# A nanobody against bacterial 8-oxo-dGTP diphosphatase

A tryptophan on a short strand of the target, bacterial 8-oxo-dGTP diphosphatase, offered its broad indole ring to a nanobody's CDR3 loop. Around it lay more aromatic residues, acidic loops and a partly hydrophobic helix.

Target sequence: MKQIEVVAAIIRKDDKVFATQRGYGEWKDWWEFPGGKVEPGETPEAALKREIREELSTEISVDTFVCTVDYDYPKFHLTMHCYYCSLLDEALHLNEHEAARWLTLEQLDSVDWLPADLVVVEDIKKGE

Starting nanobody: QVQLVESGGGLVQAGGSLRLSCAASGSSIRYAILGWYRQAPGKQREVVATSLNDDLTFYADSVKGRFTISRDNDKNTVDLQMNNLKPEDTADYYCRARGEIGGRPGGKYWGQGTQVTVSS

All structures were computed, and the effect of each edit was inferred from those predictions, with nothing measured. Residues are numbered sequentially along each chain, without an antibody numbering scheme.

Initially, the binder's Arg96, Arg98 and Lys108 formed salt bridges with the target's Asp112, and the latter two also lay against that tryptophan, Trp30. Binder residues Ile33 and Leu52 met the target's helix at Pro115. Each variant was made from the running best and compared with it.

## CDR2 and CDR3 across the site

The variant combining Leu52Ala and Arg98Lys was predicted to bind far worse. Leu52, in CDR2, had rested against the target's Tyr71 and Pro115, while Arg98, in CDR3, had engaged Trp30 and Asp112. Alanine removes most of a hydrophobic side chain, and lysine keeps the charge but loses the flat guanidinium group. No reliable pose emerged, and the two effects could not be separated.

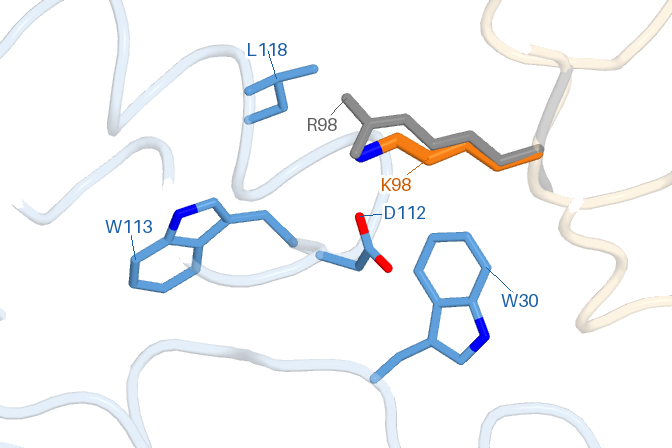
Arg98Lys, laid onto the earlier design's pose near target Trp30, Asp112, Trp113 and Leu118, with the old side chain gray, the new one orange and target residues blue. These views use one predicted model apiece and draw its polar contacts as dashes; the description keeps to bonds found in a majority of the models.

Pro105Arg, in CDR3, decreased predicted affinity. Like the proline, the arginine lay against the target's Glu26 and Trp27, and it added a salt bridge to Glu26. That pairing may have been worth less than the cost of ordering a long, flexible side chain.

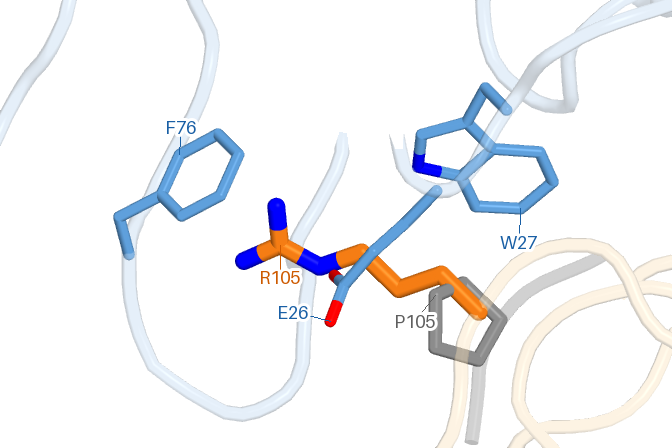
Pro105Arg beside target Glu26, Trp27 and Phe76.

Asn53Leu, in CDR2, underperformed in silico. Asparagine had only grazed the target's Tyr71, whereas leucine settled against it, but the binder's neighboring Leu52 lost its contact with Pro115. The new packing apparently came at the expense of a more useful interaction with the helix.

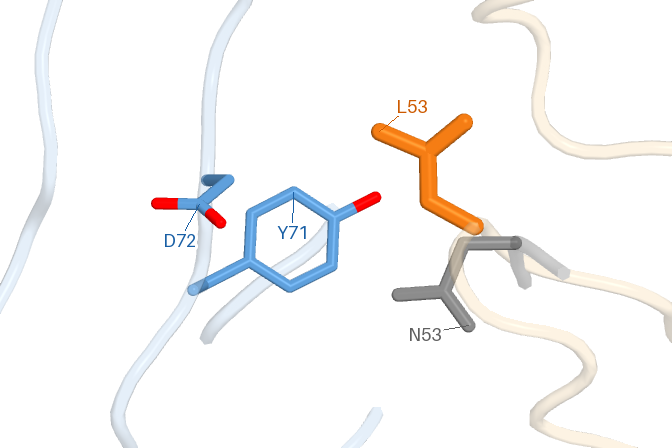
Asn53Leu near target Tyr71 and Asp72.

## Pro74 and the margins of the site

With Tyr31Asp in CDR1, predicted affinity increased, and this variant became the running best. Tyrosine had leaned on the target's Pro74, which the smaller, charged aspartate scarcely reached. The contacts did not explain the gain, though the aromatic ring was evidently dispensable.

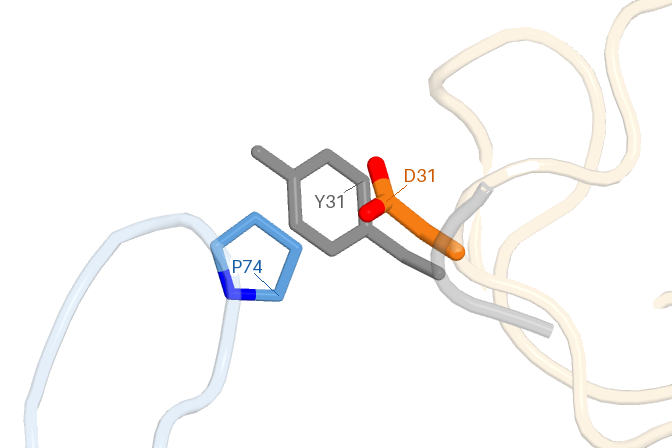
Tyr31Asp beside target Pro74.

Together, Leu56Asn and Arg98Tyr were expected to reduce affinity sharply. Leu56, in CDR2, had made only glancing contact with the target's Val119, and Arg98 had met Trp30 and Asp112. The edits put a polar amide near a hydrophobic residue and a bulky, neutral ring in place of a flexible cation. With the complex too uncertain to interpret, either could have been responsible.

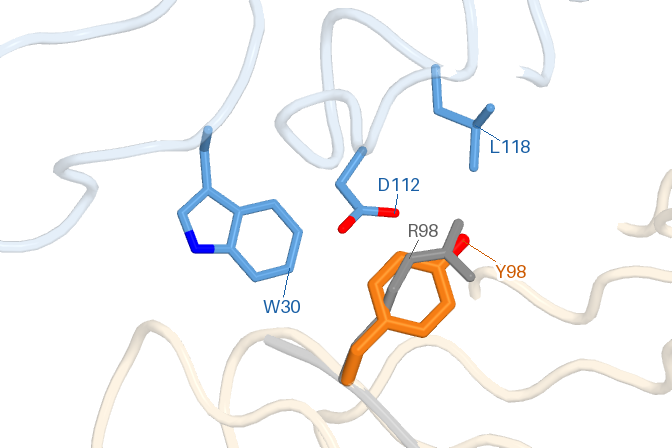
Arg98Tyr near target Trp30, Asp112 and Leu118.

Thr50Ser with Gly106Ser also underperformed by a wide margin in silico. Thr50, in CDR2, had been at the fringe of the target's Leu118. Gly106, in CDR3, had begun with a backbone hydrogen bond to Trp30, but in the running best it only brushed Glu26, Trp27 and Trp30. The variant could not be placed with confidence. Such light contacts explained little, although glycine may have allowed a loop shape that serine disfavors.

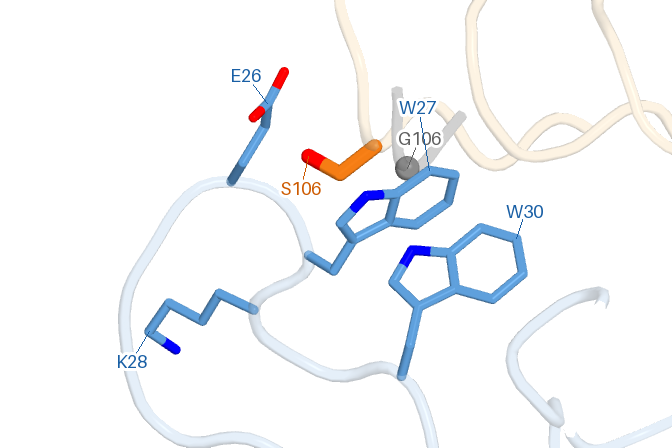
Gly106Ser near target Glu26, Trp27, Lys28 and Trp30.

## The aromatic surface around Tyr71 and Trp27

The pair Leu56Tyr and Glu100Ile outperformed the running best in silico, and both edits were carried forward. Where leucine had hardly reached Val119, Tyr56 lay against the target's Tyr71 and Val119 and hydrogen bonded to the backbone of Asp70. In CDR3, Ile100 kept the glutamate's contacts with Trp27 and Pro74 and added Tyr73. The binder's Ile33 also gained contact with Leu118. A longer aromatic reach and a nonpolar side chain among rings both plausibly suited this surface, but neither edit could be credited alone.

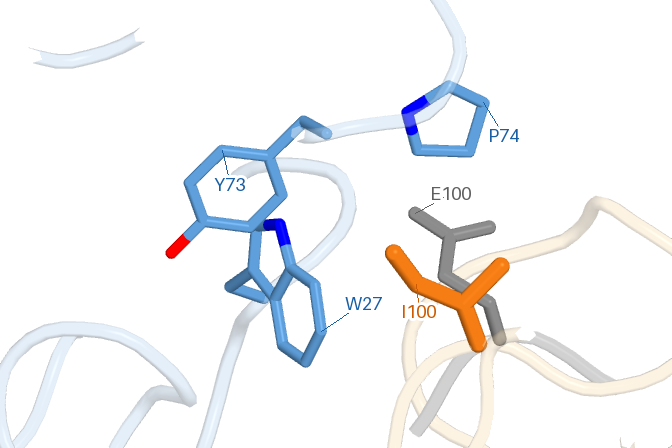
Glu100Ile among target Trp27, Tyr73 and Pro74.

Tyr56Trp left predicted affinity essentially unchanged, so tyrosine stayed. Tryptophan preserved the packing against the target's Tyr71 and Val119 but lost the hydrogen bond to Asp70. Either that bond contributed little or the larger ring made up for it.

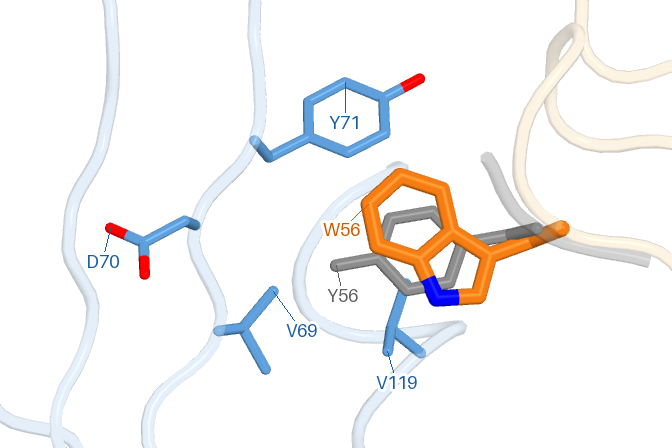
Tyr56Trp near target Val69, Asp70, Tyr71 and Val119.

Predicted affinity fell steeply with Gly99Phe and Ile100Leu. In CDR3, Gly99 had skimmed the target's Trp27 and Trp30, while Ile100 had nestled against Trp27, Tyr73 and Pro74. No dependable binding geometry was found. Adding a phenyl ring was the more drastic change and may have crowded the loop, but the different branching of leucine could also have mattered.

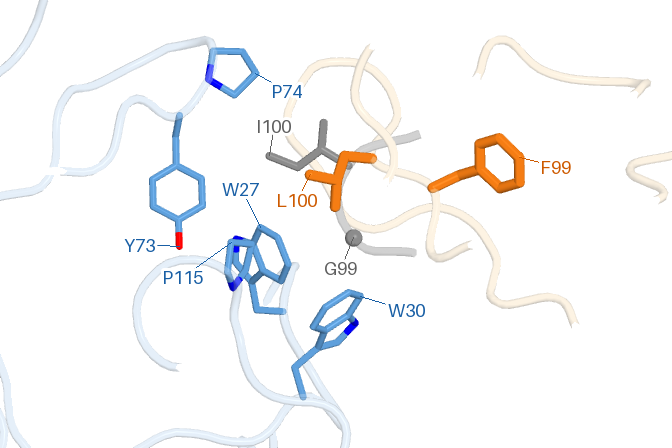
Gly99Phe and Ile100Leu near target Trp27, Trp30, Tyr73, Pro74 and Pro115.

A variant carrying Asn53Met and Gly106Met was predicted to bind much worse. By then the binder's Asn53 rested against the target's Tyr71, and Gly106 still sat lightly by Glu26, Trp27 and Trp30. The prediction settled on no clear pose. Both serine and methionine at position 106 had now accompanied large losses, consistent with a preference for glycine, though each came with another edit.

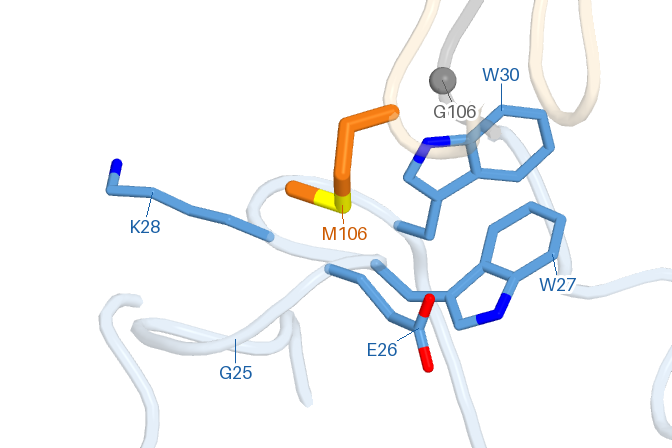
Gly106Met near target Gly25, Glu26, Trp27, Lys28 and Trp30.

## The helix from Pro115 to Glu122

Leu52Pro alone caused a large decrease in predicted affinity. Leucine had spanned the target's Tyr71, Pro115 and Leu118. Proline stayed against Tyr71 and gained a backbone hydrogen bond to it, but no longer reached either helix residue. This suggested that the hydrophobic link from strand to helix mattered, as did the earlier loss with alanine, although proline may also have strained CDR2.

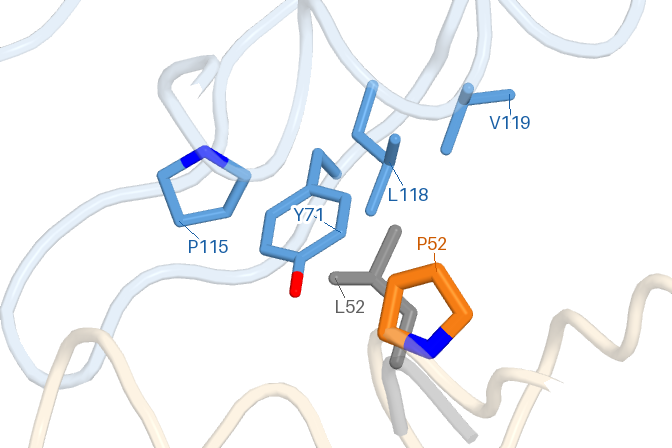
Leu52Pro near target Tyr71, Pro115, Leu118 and Val119.

Phe58Met combined with Gly107Glu was expected to reduce affinity. In CDR2, Phe58 had covered the target's Val119 and Glu122, whereas methionine lay against Leu118 and Glu122. CDR3 position 107 remained at the edge of Trp30. Meanwhile, the binder's Tyr56 lost both its hydrogen bond to Asp70 and its packing against Tyr71. The phenyl ring may have helped hold Tyr56 in place, though an added negative charge near an acidic surface could also have hurt.

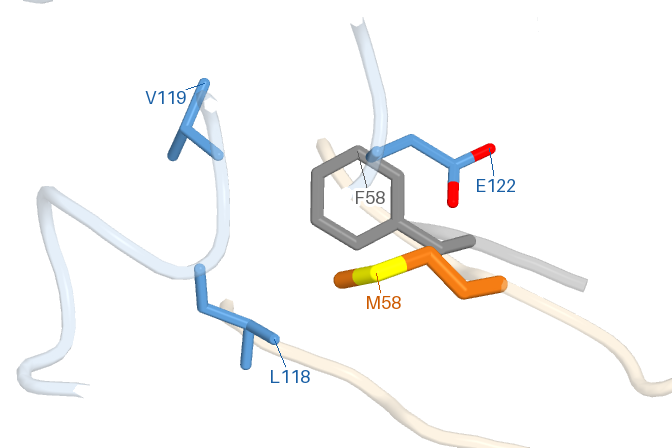
Phe58Met beside target Leu118, Val119 and Glu122.

Ile33Met and Phe58Trp together fell far short of the running best in silico. Ile33, in CDR1, had fitted against the target's Pro115 and Leu118, and Phe58 against Val119 and Glu122. Both replacements were hydrophobic, yet the resulting arrangement was uncertain. The helix may have required particular shapes that a longer chain or a wider ring could not supply.

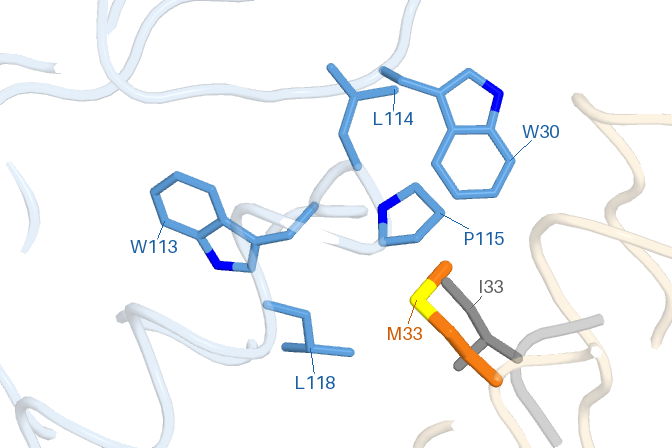
Ile33Met near target Trp30, Trp113, Leu114, Pro115 and Leu118.

## CDR3 beside Trp30 and Asp112

For Thr50Val with Arg98Val, predicted affinity decreased greatly. Valine removed the hydroxyl of Thr50, which had lain just within reach of the target's Leu118. It also put a short, branched side chain where Arg98 had met Trp30 and Asp112. Without a trustworthy pose, the cause remained unresolved.

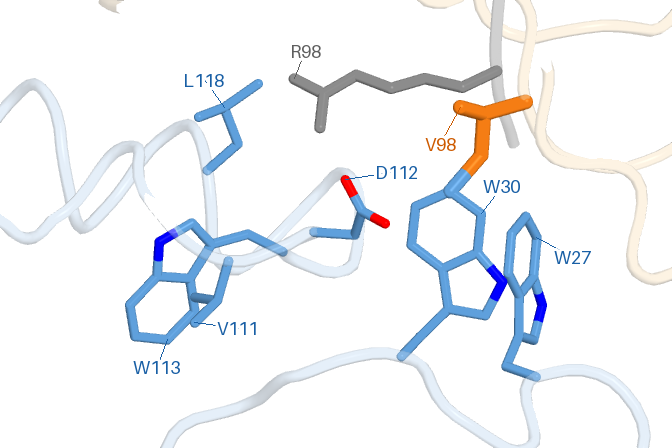
Arg98Val near target Trp27, Trp30, Val111, Asp112, Trp113 and Leu118.

Arg98Ala with Pro105Ala was predicted to bind better and became the running best. Ala98 gave up the salt bridge to the target's Asp112 and only grazed Trp30, while Ala105 kept the proline's contacts with Glu26 and Trp27. The contacts did not account for the gain, but smaller side chains may have let CDR3 settle more comfortably. The Arg98 salt bridge was therefore dispensable in this setting. The earlier losses with lysine, tyrosine and valine might have reflected their shapes or their accompanying edits.

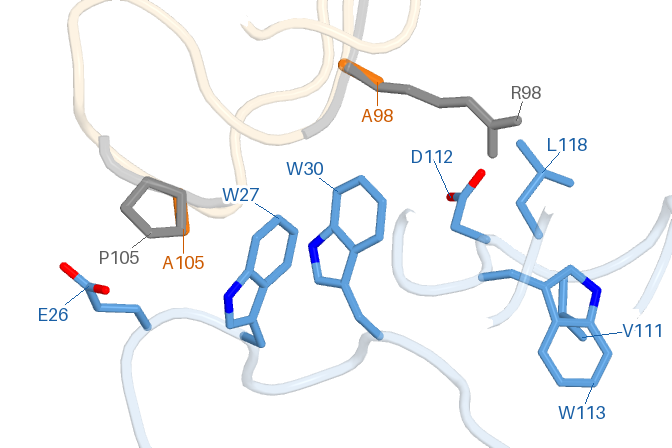
Arg98Ala and Pro105Ala near target Glu26, Trp27, Trp30, Val111, Asp112, Trp113 and Leu118.

Gly99Leu with Gly107Asp was expected to weaken binding severely. Gly99 had made faint contact with the target's Trp27 and Trp30, and Gly107 with Trp30. No convincing complex was predicted. As in the earlier variants at these positions, bulk at 99 or an acid at 107 may have disturbed the loop, but neither was tested alone.

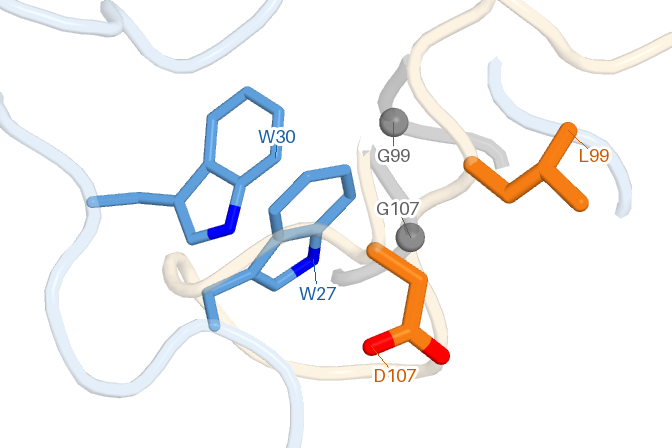
Gly99Leu and Gly107Asp, laid onto the earlier design's pose near target Trp27 and Trp30.

## The whole interface

The best design overall carried Tyr31Asp, Leu56Tyr, Arg98Ala, Glu100Ile and Pro105Ala. It was predicted to bind far better than the starting nanobody, with a confidently modelled interface.

Final nanobody: QVQLVESGGGLVQAGGSLRLSCAASGSSIRDAILGWYRQAPGKQREVVATSLNDDYTFYADSVKGRFTISRDNDKNTVDLQMNNLKPEDTADYYCRAAGIIGGRAGGKYWGQGTQVTVSS

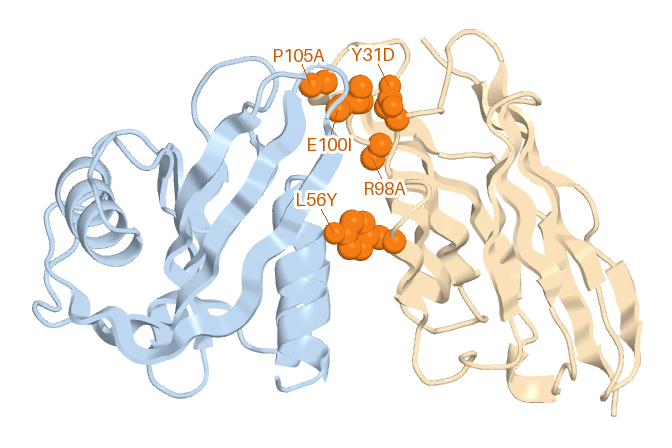
The final complex, with the target pale blue, the binder pale orange and side chains that differ from the start shown as orange spheres.

Along the target's helix and adjacent strand, the predictions favored well-fitted hydrophobic side chains. The binder's Leu52 linked Tyr71 to Pro115, Ile33 met Pro115, and Phe58 rested against Glu122. At binder position 56, tyrosine and tryptophan served about equally against Tyr71 and Val119.

On the target's loops, the favored design placed nonpolar Ile100 among Trp27, Tyr73 and Pro74, with aspartate preferred over tyrosine at binder position 31. The binder's Arg96 and Lys108, never edited, supplied positive charge to Asp112, and Lys108 also covered Trp30. Alanines at 98 and 105 were favored as a pair.

The predictions argued against proline at binder position 52, leucine at 53 and arginine at 105, even though each made a new contact. Less certainly, since those edits always came in pairs, they favored keeping Thr50 and the CDR3 glycines at 99, 106 and 107, and avoiding changes of shape at 33 and 58.